Client: A tyrosine on a target helix stands out at this site, beside an open strand edge. The target is a type III toxin-antitoxin system ToxN/AbiQ family toxin from Eubacteriales, possibly just one domain.

Target sequence: MNTSIEFCIKKLSKKFYQRYPSKMYEEILSKEDRPYSCLLVKQHGYLICVPFRTEIRHKYAYHFQASQRSRKHHSGLDFTKAVIVANQEFINEDIAIVDQDEYKEVIYNIEKIVESVIKFVDDYVEHIKGIKKLHEREFERRYHFSS

Starting 67-residue minibinder: GLKVSKDELEKLLEKYKKKGDKMSKEIAKIVEEAIKAVEEAEKKGESGFDIFAMPIHAFAILLALKS

Predicted starting complex, target first:
Amino acid sequence: MNTSIEFCIKKLSKKFYQRYPSKMYEEILSKEDRPYSCLLVKQHGYLICVPFRTEIRHKYAYHFQASQRSRKHHSGLDFTKAVIVANQEFINEDIAIVDQDEYKEVIYNIEKIVESVIKFVDDYVEHIKGIKKLHEREFERRYHFSS
Amino acid sequence: GLKVSKDELEKLLEKYKKKGDKMSKEIAKIVEEAIKAVEEAEKKGESGFDIFAMPIHAFAILLALKS
Repeated sequence: MNTSIEFCIKKLSKKFYQRYPSKMYEEILSKEDRPYSCLLVKQHGYLICVPFRTEIRHKYAYHFQASQRSRKHHSGLDFTKAVIVANQEFINEDIAIVDQDEYKEVIYNIEKIVESVIKFVDDYVEHIKGIKKLHEREFERRYHFSS
Repeated sequence: GLKVSKDELEKLLEKYKKKGDKMSKEIAKIVEEAIKAVEEAEKKGESGFDIFAMPIHAFAILLALKS
């Protein structure tokens, strides 16, 4: 088994936001310079790009534990706003800049982060197939967060 | 990559477009954009529909239909 997880920190491209304008898509965050932790899924050849956010008040995220920002602003990687990318034209070529303490925390916890976001997807897939384990109200909180 | 036919996407759109709740409306919008992406790929002569970007909820819906 490959013991390393490949990822990078990138912004989404202008082409992505032209296709998914935040004004038209509630799940697309409006800040076009927002960094994403882009996690390579080798089995399928795509990236799961999870945004860095502040003020995350729900459980469907990796909450930064050690960063200066997380102590005041509830920073983390928000699974409910993630995007899947299989074509590099939707990724900005430049590397995005993030707080170094948050970057280090991502590296240290990358396996947990990957496992958690995959579980988030698997739970949603299970619901869509009609295998309902969640009360409808709890499902809305998990997959549709309001600020 | 994830491959989805236009016909499958159109069936999914019909399913969620008729539902009235907020989440179904959001899913329908995401599926409409996936259909547009497939149509653009077809115009360029590409082999249908290497889905190239989408929100995570749309991805999960497509996985549910394909698995």

How do they fit together?

Consultant: That tyrosine, target Y124, lies against the binder's third helix, while a short binder strand pairs with the backbone around target I84 and A86. All structures and rankings here come from computation, with no affinity measured. Each candidate is compared with the template, the best design so far, and its mutations carry forward only if it replaces that template.

Client: What does E33D+M54I+H57A do to the binder?

Consultant: It ranks worse, with no reliable pose. Binder E33 hydrogen-bonds to target Y25, M54 pairs with target I84, and H57 rests on target T80 and Y124. Shortening two side chains may remove support, but the cause is unresolved.

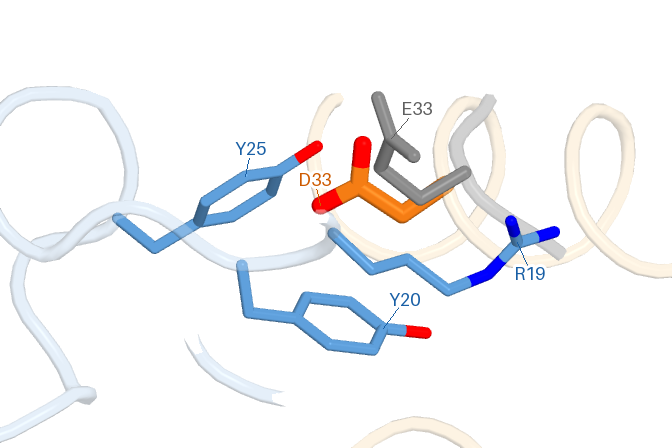
E33D laid onto the earlier pose near target R19, Y20 and Y25, with the old side chain gray, the new orange and target residues blue. These views use one predicted model apiece and draw its polar contacts as dashes; the discussion ignores those that don't recur across predictions.

Client: And M23S+I30H+H57Q?

Consultant: The modelled interface improves greatly, and this becomes the template. The pose shifts, and S23 trades methionine's contact with target F139 for E136 and E140. Position 30, previously unengaged, now hydrogen-bonds to target Y124 and packs against it and F145. Q57 keeps touching Y124 and bonds to the target's T80 backbone. Side chains that both pack and hydrogen-bond plausibly suit this aromatic patch, though the credit is shared.

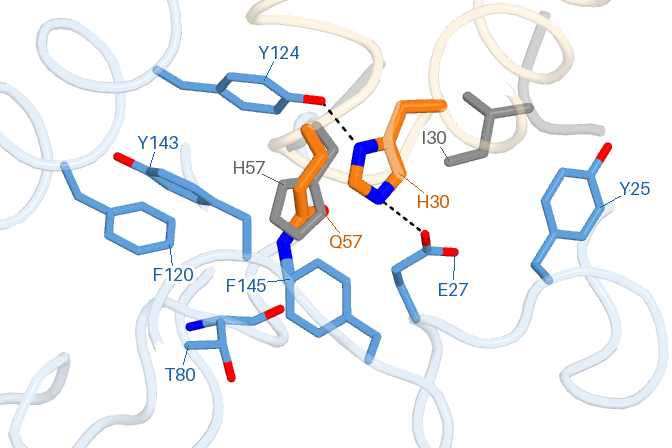
H57Q and I30H near target T80, Y124 and F145.

Client: How about L12Y+D21Y+A53S?

Consultant: Predicted binding is much weaker. Y12 reaches target I128, while Y21 leaves target E136 without finding a partner. In the binder strand, S53 bonds to the target's A86 backbone but loses alanine's packing against F16 and V85. A hydroxyl may be unwelcome in that greasy pocket.

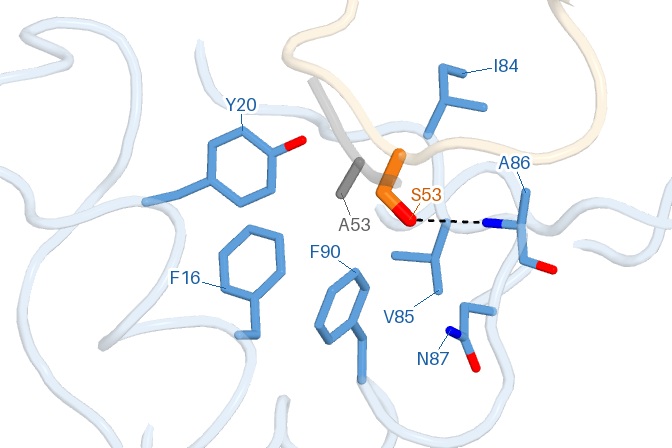
A53S among target F16, Y20, V85 and F90.

Client: What about E26A+H30T+F52Q?

Consultant: The calculation disfavors it. In the second helix, A26 loses glutamate's hydrogen bond to target H144, and T30 only grazes target Y124, probably being too short. Loop residue Q52 keeps its backbone pairing and adds contact with target N87 and F90, yet the combination falls behind.

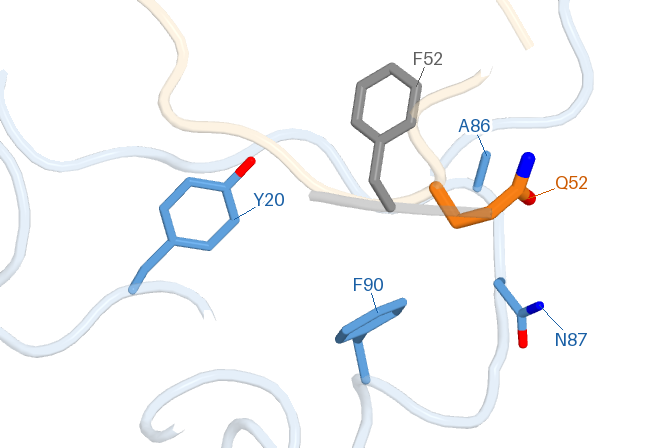
F52Q beside target A86, N87 and F90.

Client: What happens with P55H+A64D?

Consultant: It ranks far worse and yields no dependable pose. Template P55 sits against target E27, and A64 against target V125 and I128. A charge facing those hydrophobic side chains could be costly, as could replacing a rigid proline.

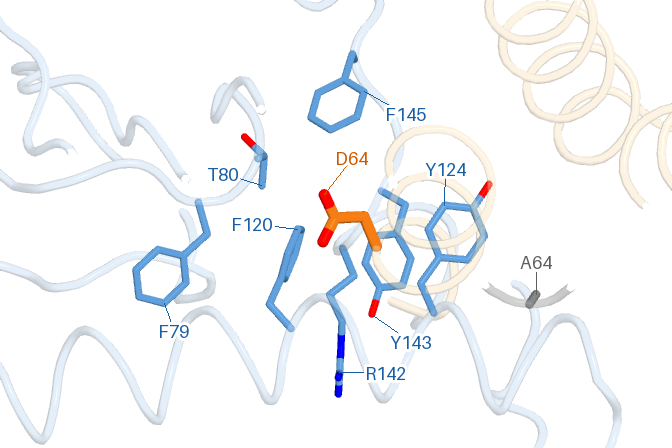
A64D laid onto the earlier pose, with target F120, Y124 and F145.

Client: And E26Q+I27V+Q57L?

Consultant: The ranking is essentially unchanged, so the template stays. Q26 loses the bond to target H144, while V27 preserves isoleucine's contacts with target I128 and F139. L57 gives up the bond to target T80 but packs among F120, Y124 and Y143, suggesting that hydrophobic contact can substitute there.

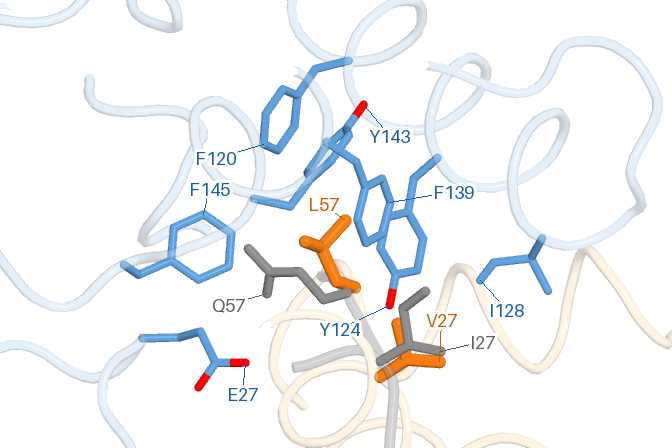
Q57L and I27V with target F120, Y124, I128 and F139.

Client: How does L12F+Q57E fare?

Consultant: It is predicted to diminish binding sharply. F12 reaches target I128 from the first helix, but E57 loses the bond to target T80 and sits near the like-charged target E27. Glutamate cannot donate to a backbone carbonyl as glutamine can, which may compound the repulsion.

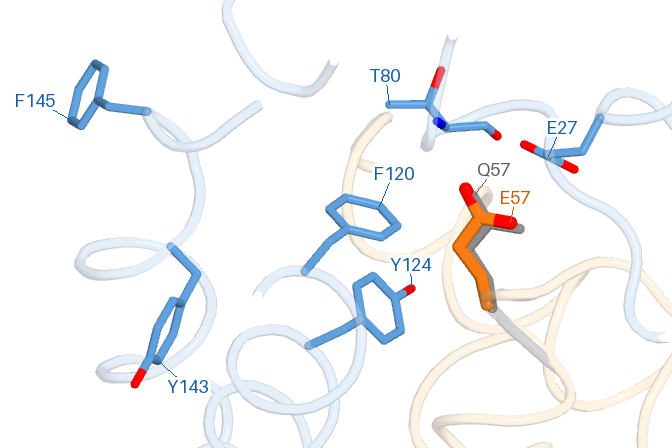
Q57E near target E27, T80 and Y124.

Client: What of K22A+F59T?

Consultant: The modelled interface deteriorates badly. A22 still touches target E140 and adds a backbone bond to E136. On the third helix, T59 retains target I84 but loses phenylalanine's contact with Y46. That smaller hydrophobic footprint is a plausible cause, though it isn't isolated.

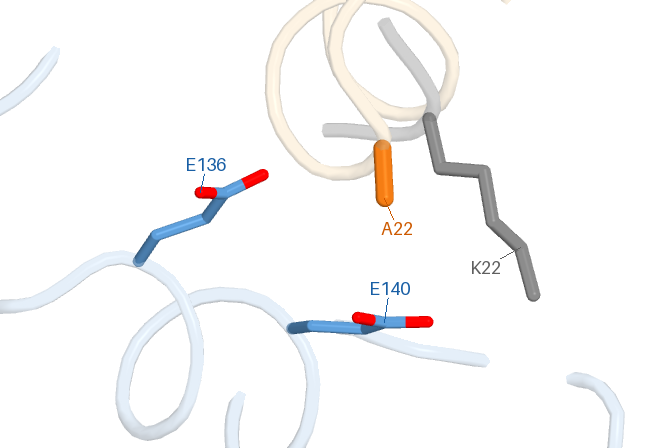
K22A beside target E136 and E140.

Client: And H30T+K44N+F52E?

Consultant: This is strongly disfavored by the calculation. E52 adds a hydrogen bond to target N87, and N44, previously unengaged, just brushes target R19. T30 again gives up histidine's bonding and packing with target Y124, a loss common to both threonine candidates.

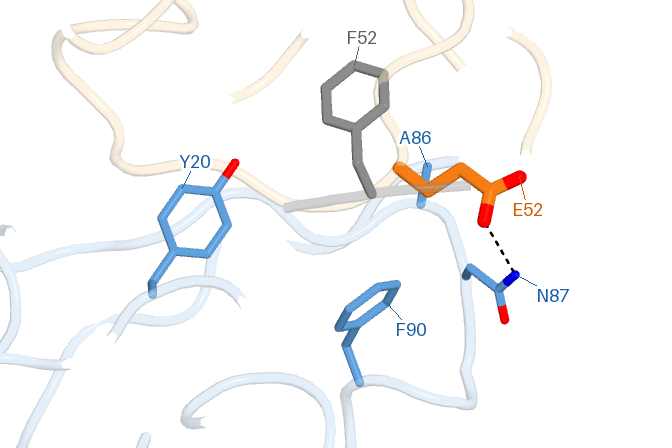
F52E near target A86, N87 and F90.

Client: What does K44I+Q57S+F59D give?

Consultant: Much weaker predicted binding, and no trustworthy pose. Binder K44 has no steady contact to lose. Serine is probably too short to reach target T80 as Q57 does, and aspartate puts a charge where F59 covers target Y46 and I84.

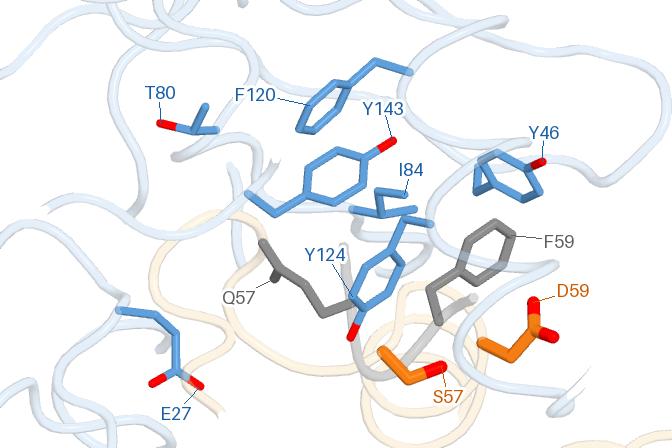
Q57S and F59D with target Y46, T80, I84 and Y124.

Client: How about Y16L+S23H+H30M?

Consultant: It ranks much worse. The pose shifts, and position 16 stays marginal. H23 leaves target E136 and E140 for E27 and H144, while M30 leaves target Y124 and F145 for Y20, Y25 and I28. These new contacts apparently don't replace the old arrangement.

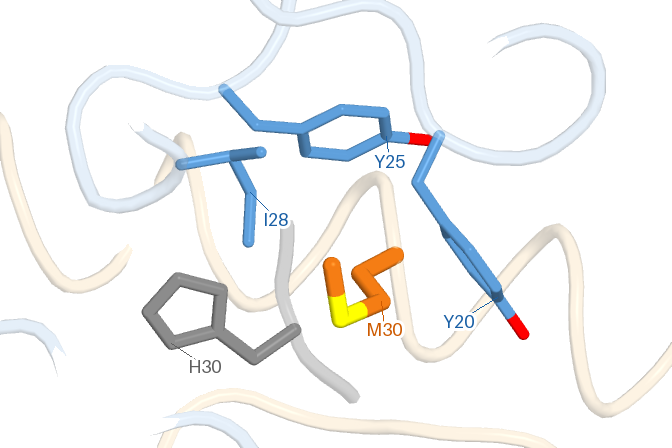
H30M near target Y20, Y25 and I28, with the old binder laid onto the new pose.

Client: And A53Q+A60W?

Consultant: The calculation disfavors it heavily and finds no convincing pose. Template A53 fits against target F16, V85 and F90, and A60 lies against target Y124. Both look like tight spaces, so either larger side chain could force the surfaces apart.

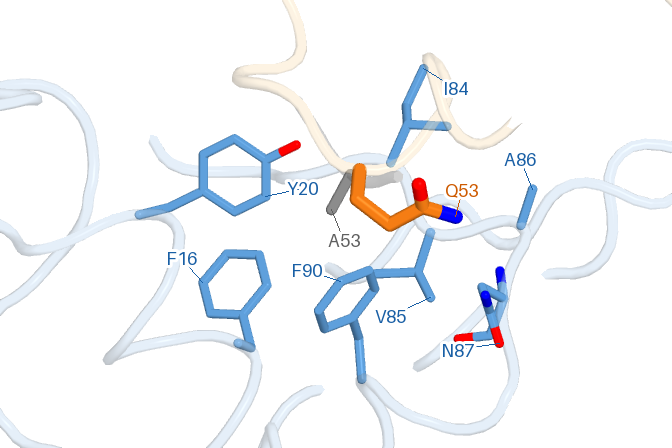
A53Q among target F16, Y20, V85 and F90.

Client: What about K22L+K44N?

Consultant: Predicted binding is stronger, making this the template. L22 keeps lysine's contact with target E140 and adds a backbone bond to E136, while N44 only skims target R19. A22 makes that same bond and N44 also appears in a poorly ranked candidate, so the contacts don't clearly explain the gain.

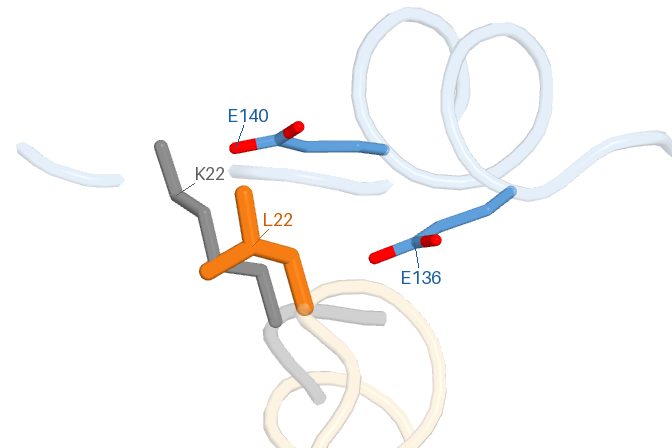
K22L beside target E136 and E140.

Client: How does L2I+D21S+F52D do?

Consultant: The modelled interface deteriorates. I2, like leucine, hardly reaches target Y46. S21 removes a like-charge pairing with target E136, but also the packing there. D52 extends backbone pairing to target N87, while nearby binder A53 loses contact with target Y20.

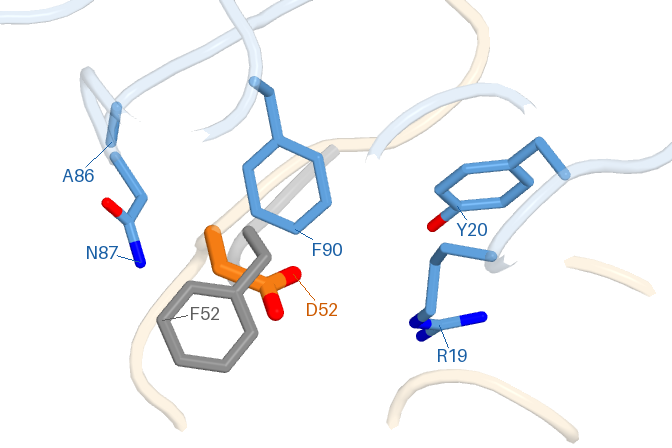
F52D near target Y20, A86, N87 and F90.

Client: And L2I+F52D alone?

Consultant: That ranks far worse than the template. D52 hydrogen-bonds to target N87, but I2 has no steady contact, and binder A53 again loses target Y20. The drop is larger without D21S, so serine seems to soften it, perhaps by relieving repulsion from target E136.

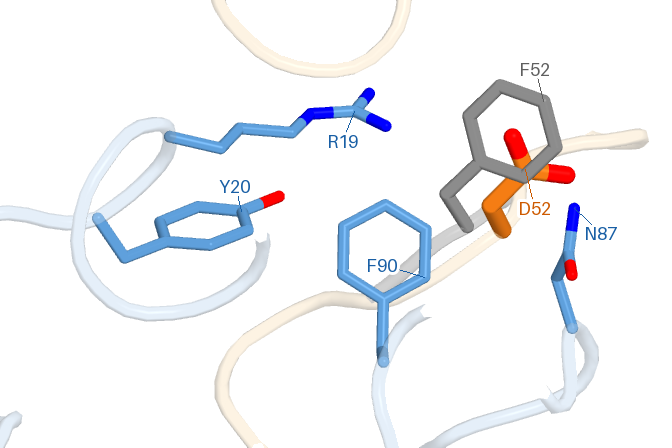
F52D with target R19, Y20, N87 and F90.

Client: What happens with E33L+D50V?

Consultant: It is predicted to diminish binding. L33 keeps target Y25, sheds a like-charge pairing with target E27 and adds F145, while loop position 50 stays unengaged. Binder K29 loses its salt bridge to target E26, but the mutated residues' own contacts don't account for the decline.

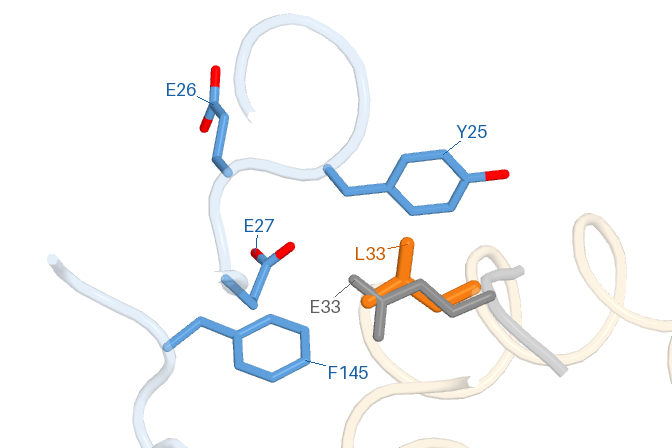
E33L among target Y25, E27 and F145.

Client: And L22K+S23D?

Consultant: It is disfavored by the calculation. Restoring lysine loses the backbone bond to target E136. D23 keeps serine's packing and bonds to target H127, but brings a negative charge near E136 and E140, which may outweigh the new bond.

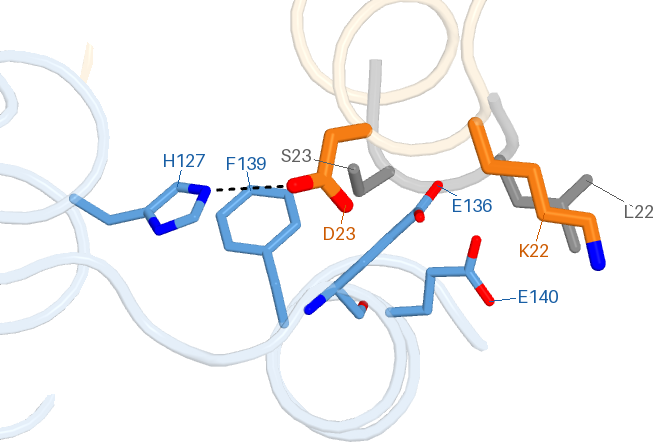
S23D and L22K near target H127, E136, F139 and E140.

Client: What about A37M+A58V?

Consultant: This is predicted to boost binding and becomes the template. From the second helix, M37 reaches target Y20 and Y25, where alanine has no steady contact. Flexible, nonpolar methionine generally suits aromatic rings. V58 stays off the target, though it could contribute through the binder's own packing.

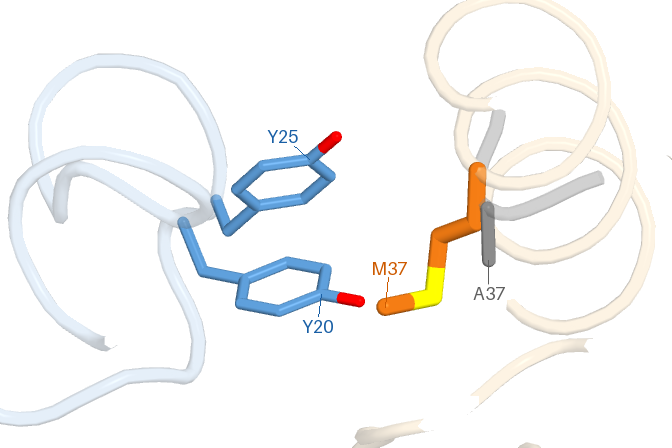
A37M with target Y20 and Y25, the old binder laid onto the new pose.

Client: And L2I+E40D+F52D?

Consultant: The calculation favors it, so all three mutations are kept. I2 packs against target Y46, as leucine does. D40 trades contact with target M24 for a salt bridge to R19 and a hydrogen bond to Y25. D52 keeps phenylalanine's contacts and adds hydrogen bonds to target Y20 and N87. Since L2I+F52D fares badly on the previous template, the gain presumably depends on E40D, the A37M+A58V background, or both.

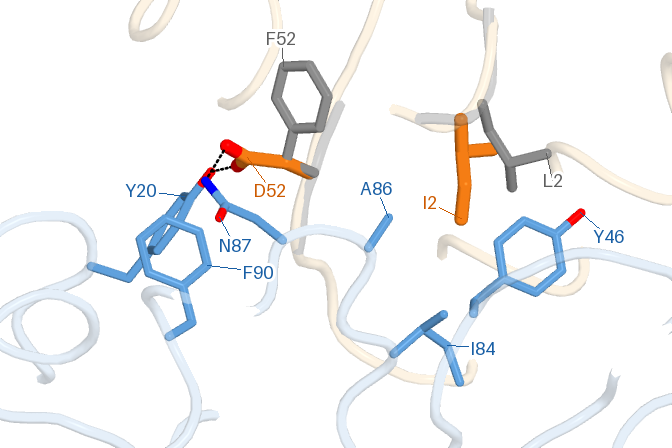
F52D and L2I with target Y20, Y46, N87 and F90.

Client: Which design is best overall?

Consultant: That last candidate, which ranks far better than the start and has a confidently predicted interface.

Its sequence: GIKVSKDELEKLLEKYKKKGDLSSKEIAKHVEEAIKMVEDAEKNGESGFDIDAMPIQVFAILLALKS

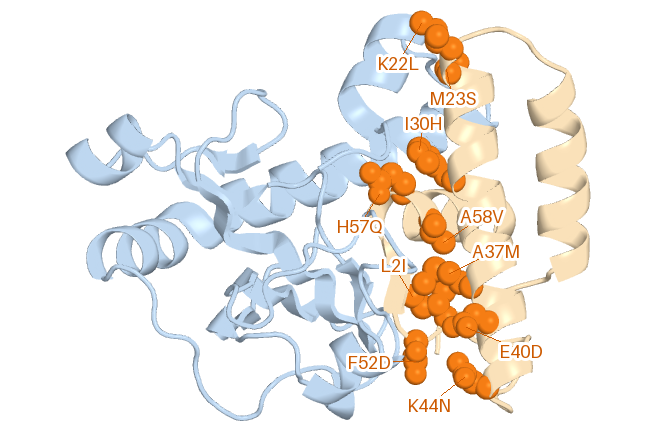
The final complex, target pale blue and binder pale orange, with side chains that differ from the start as orange spheres.

Client: So what does this target want from a binder?

Consultant: The predictions favor backbone pairing from binder positions 52, 54 and 56 to target A86, I84 and A82. Around that strand they favor hydrophobic side chains: small alanines at 53, 60 and 64, isoleucine at 56, and phenylalanine at 59 against target Y46 and I84.

Target Y124 is best served by histidine at binder position 30 and glutamine at 57, with leucine at 57 apparently tolerated. Target R19, Y20 and Y25 suit methionine at binder position 37 alongside aspartate at 40, and aspartate at 52 is favored only in that company. Leucine at 22 and serine at 23 face target E136.

The calculations argue against bulk at binder positions 53 and 60, smaller polar residues at 59, replacing H30, and acids at 23, 57 or 64. These mutations all come in combinations, so each preference is an inference, and real binding remains untested.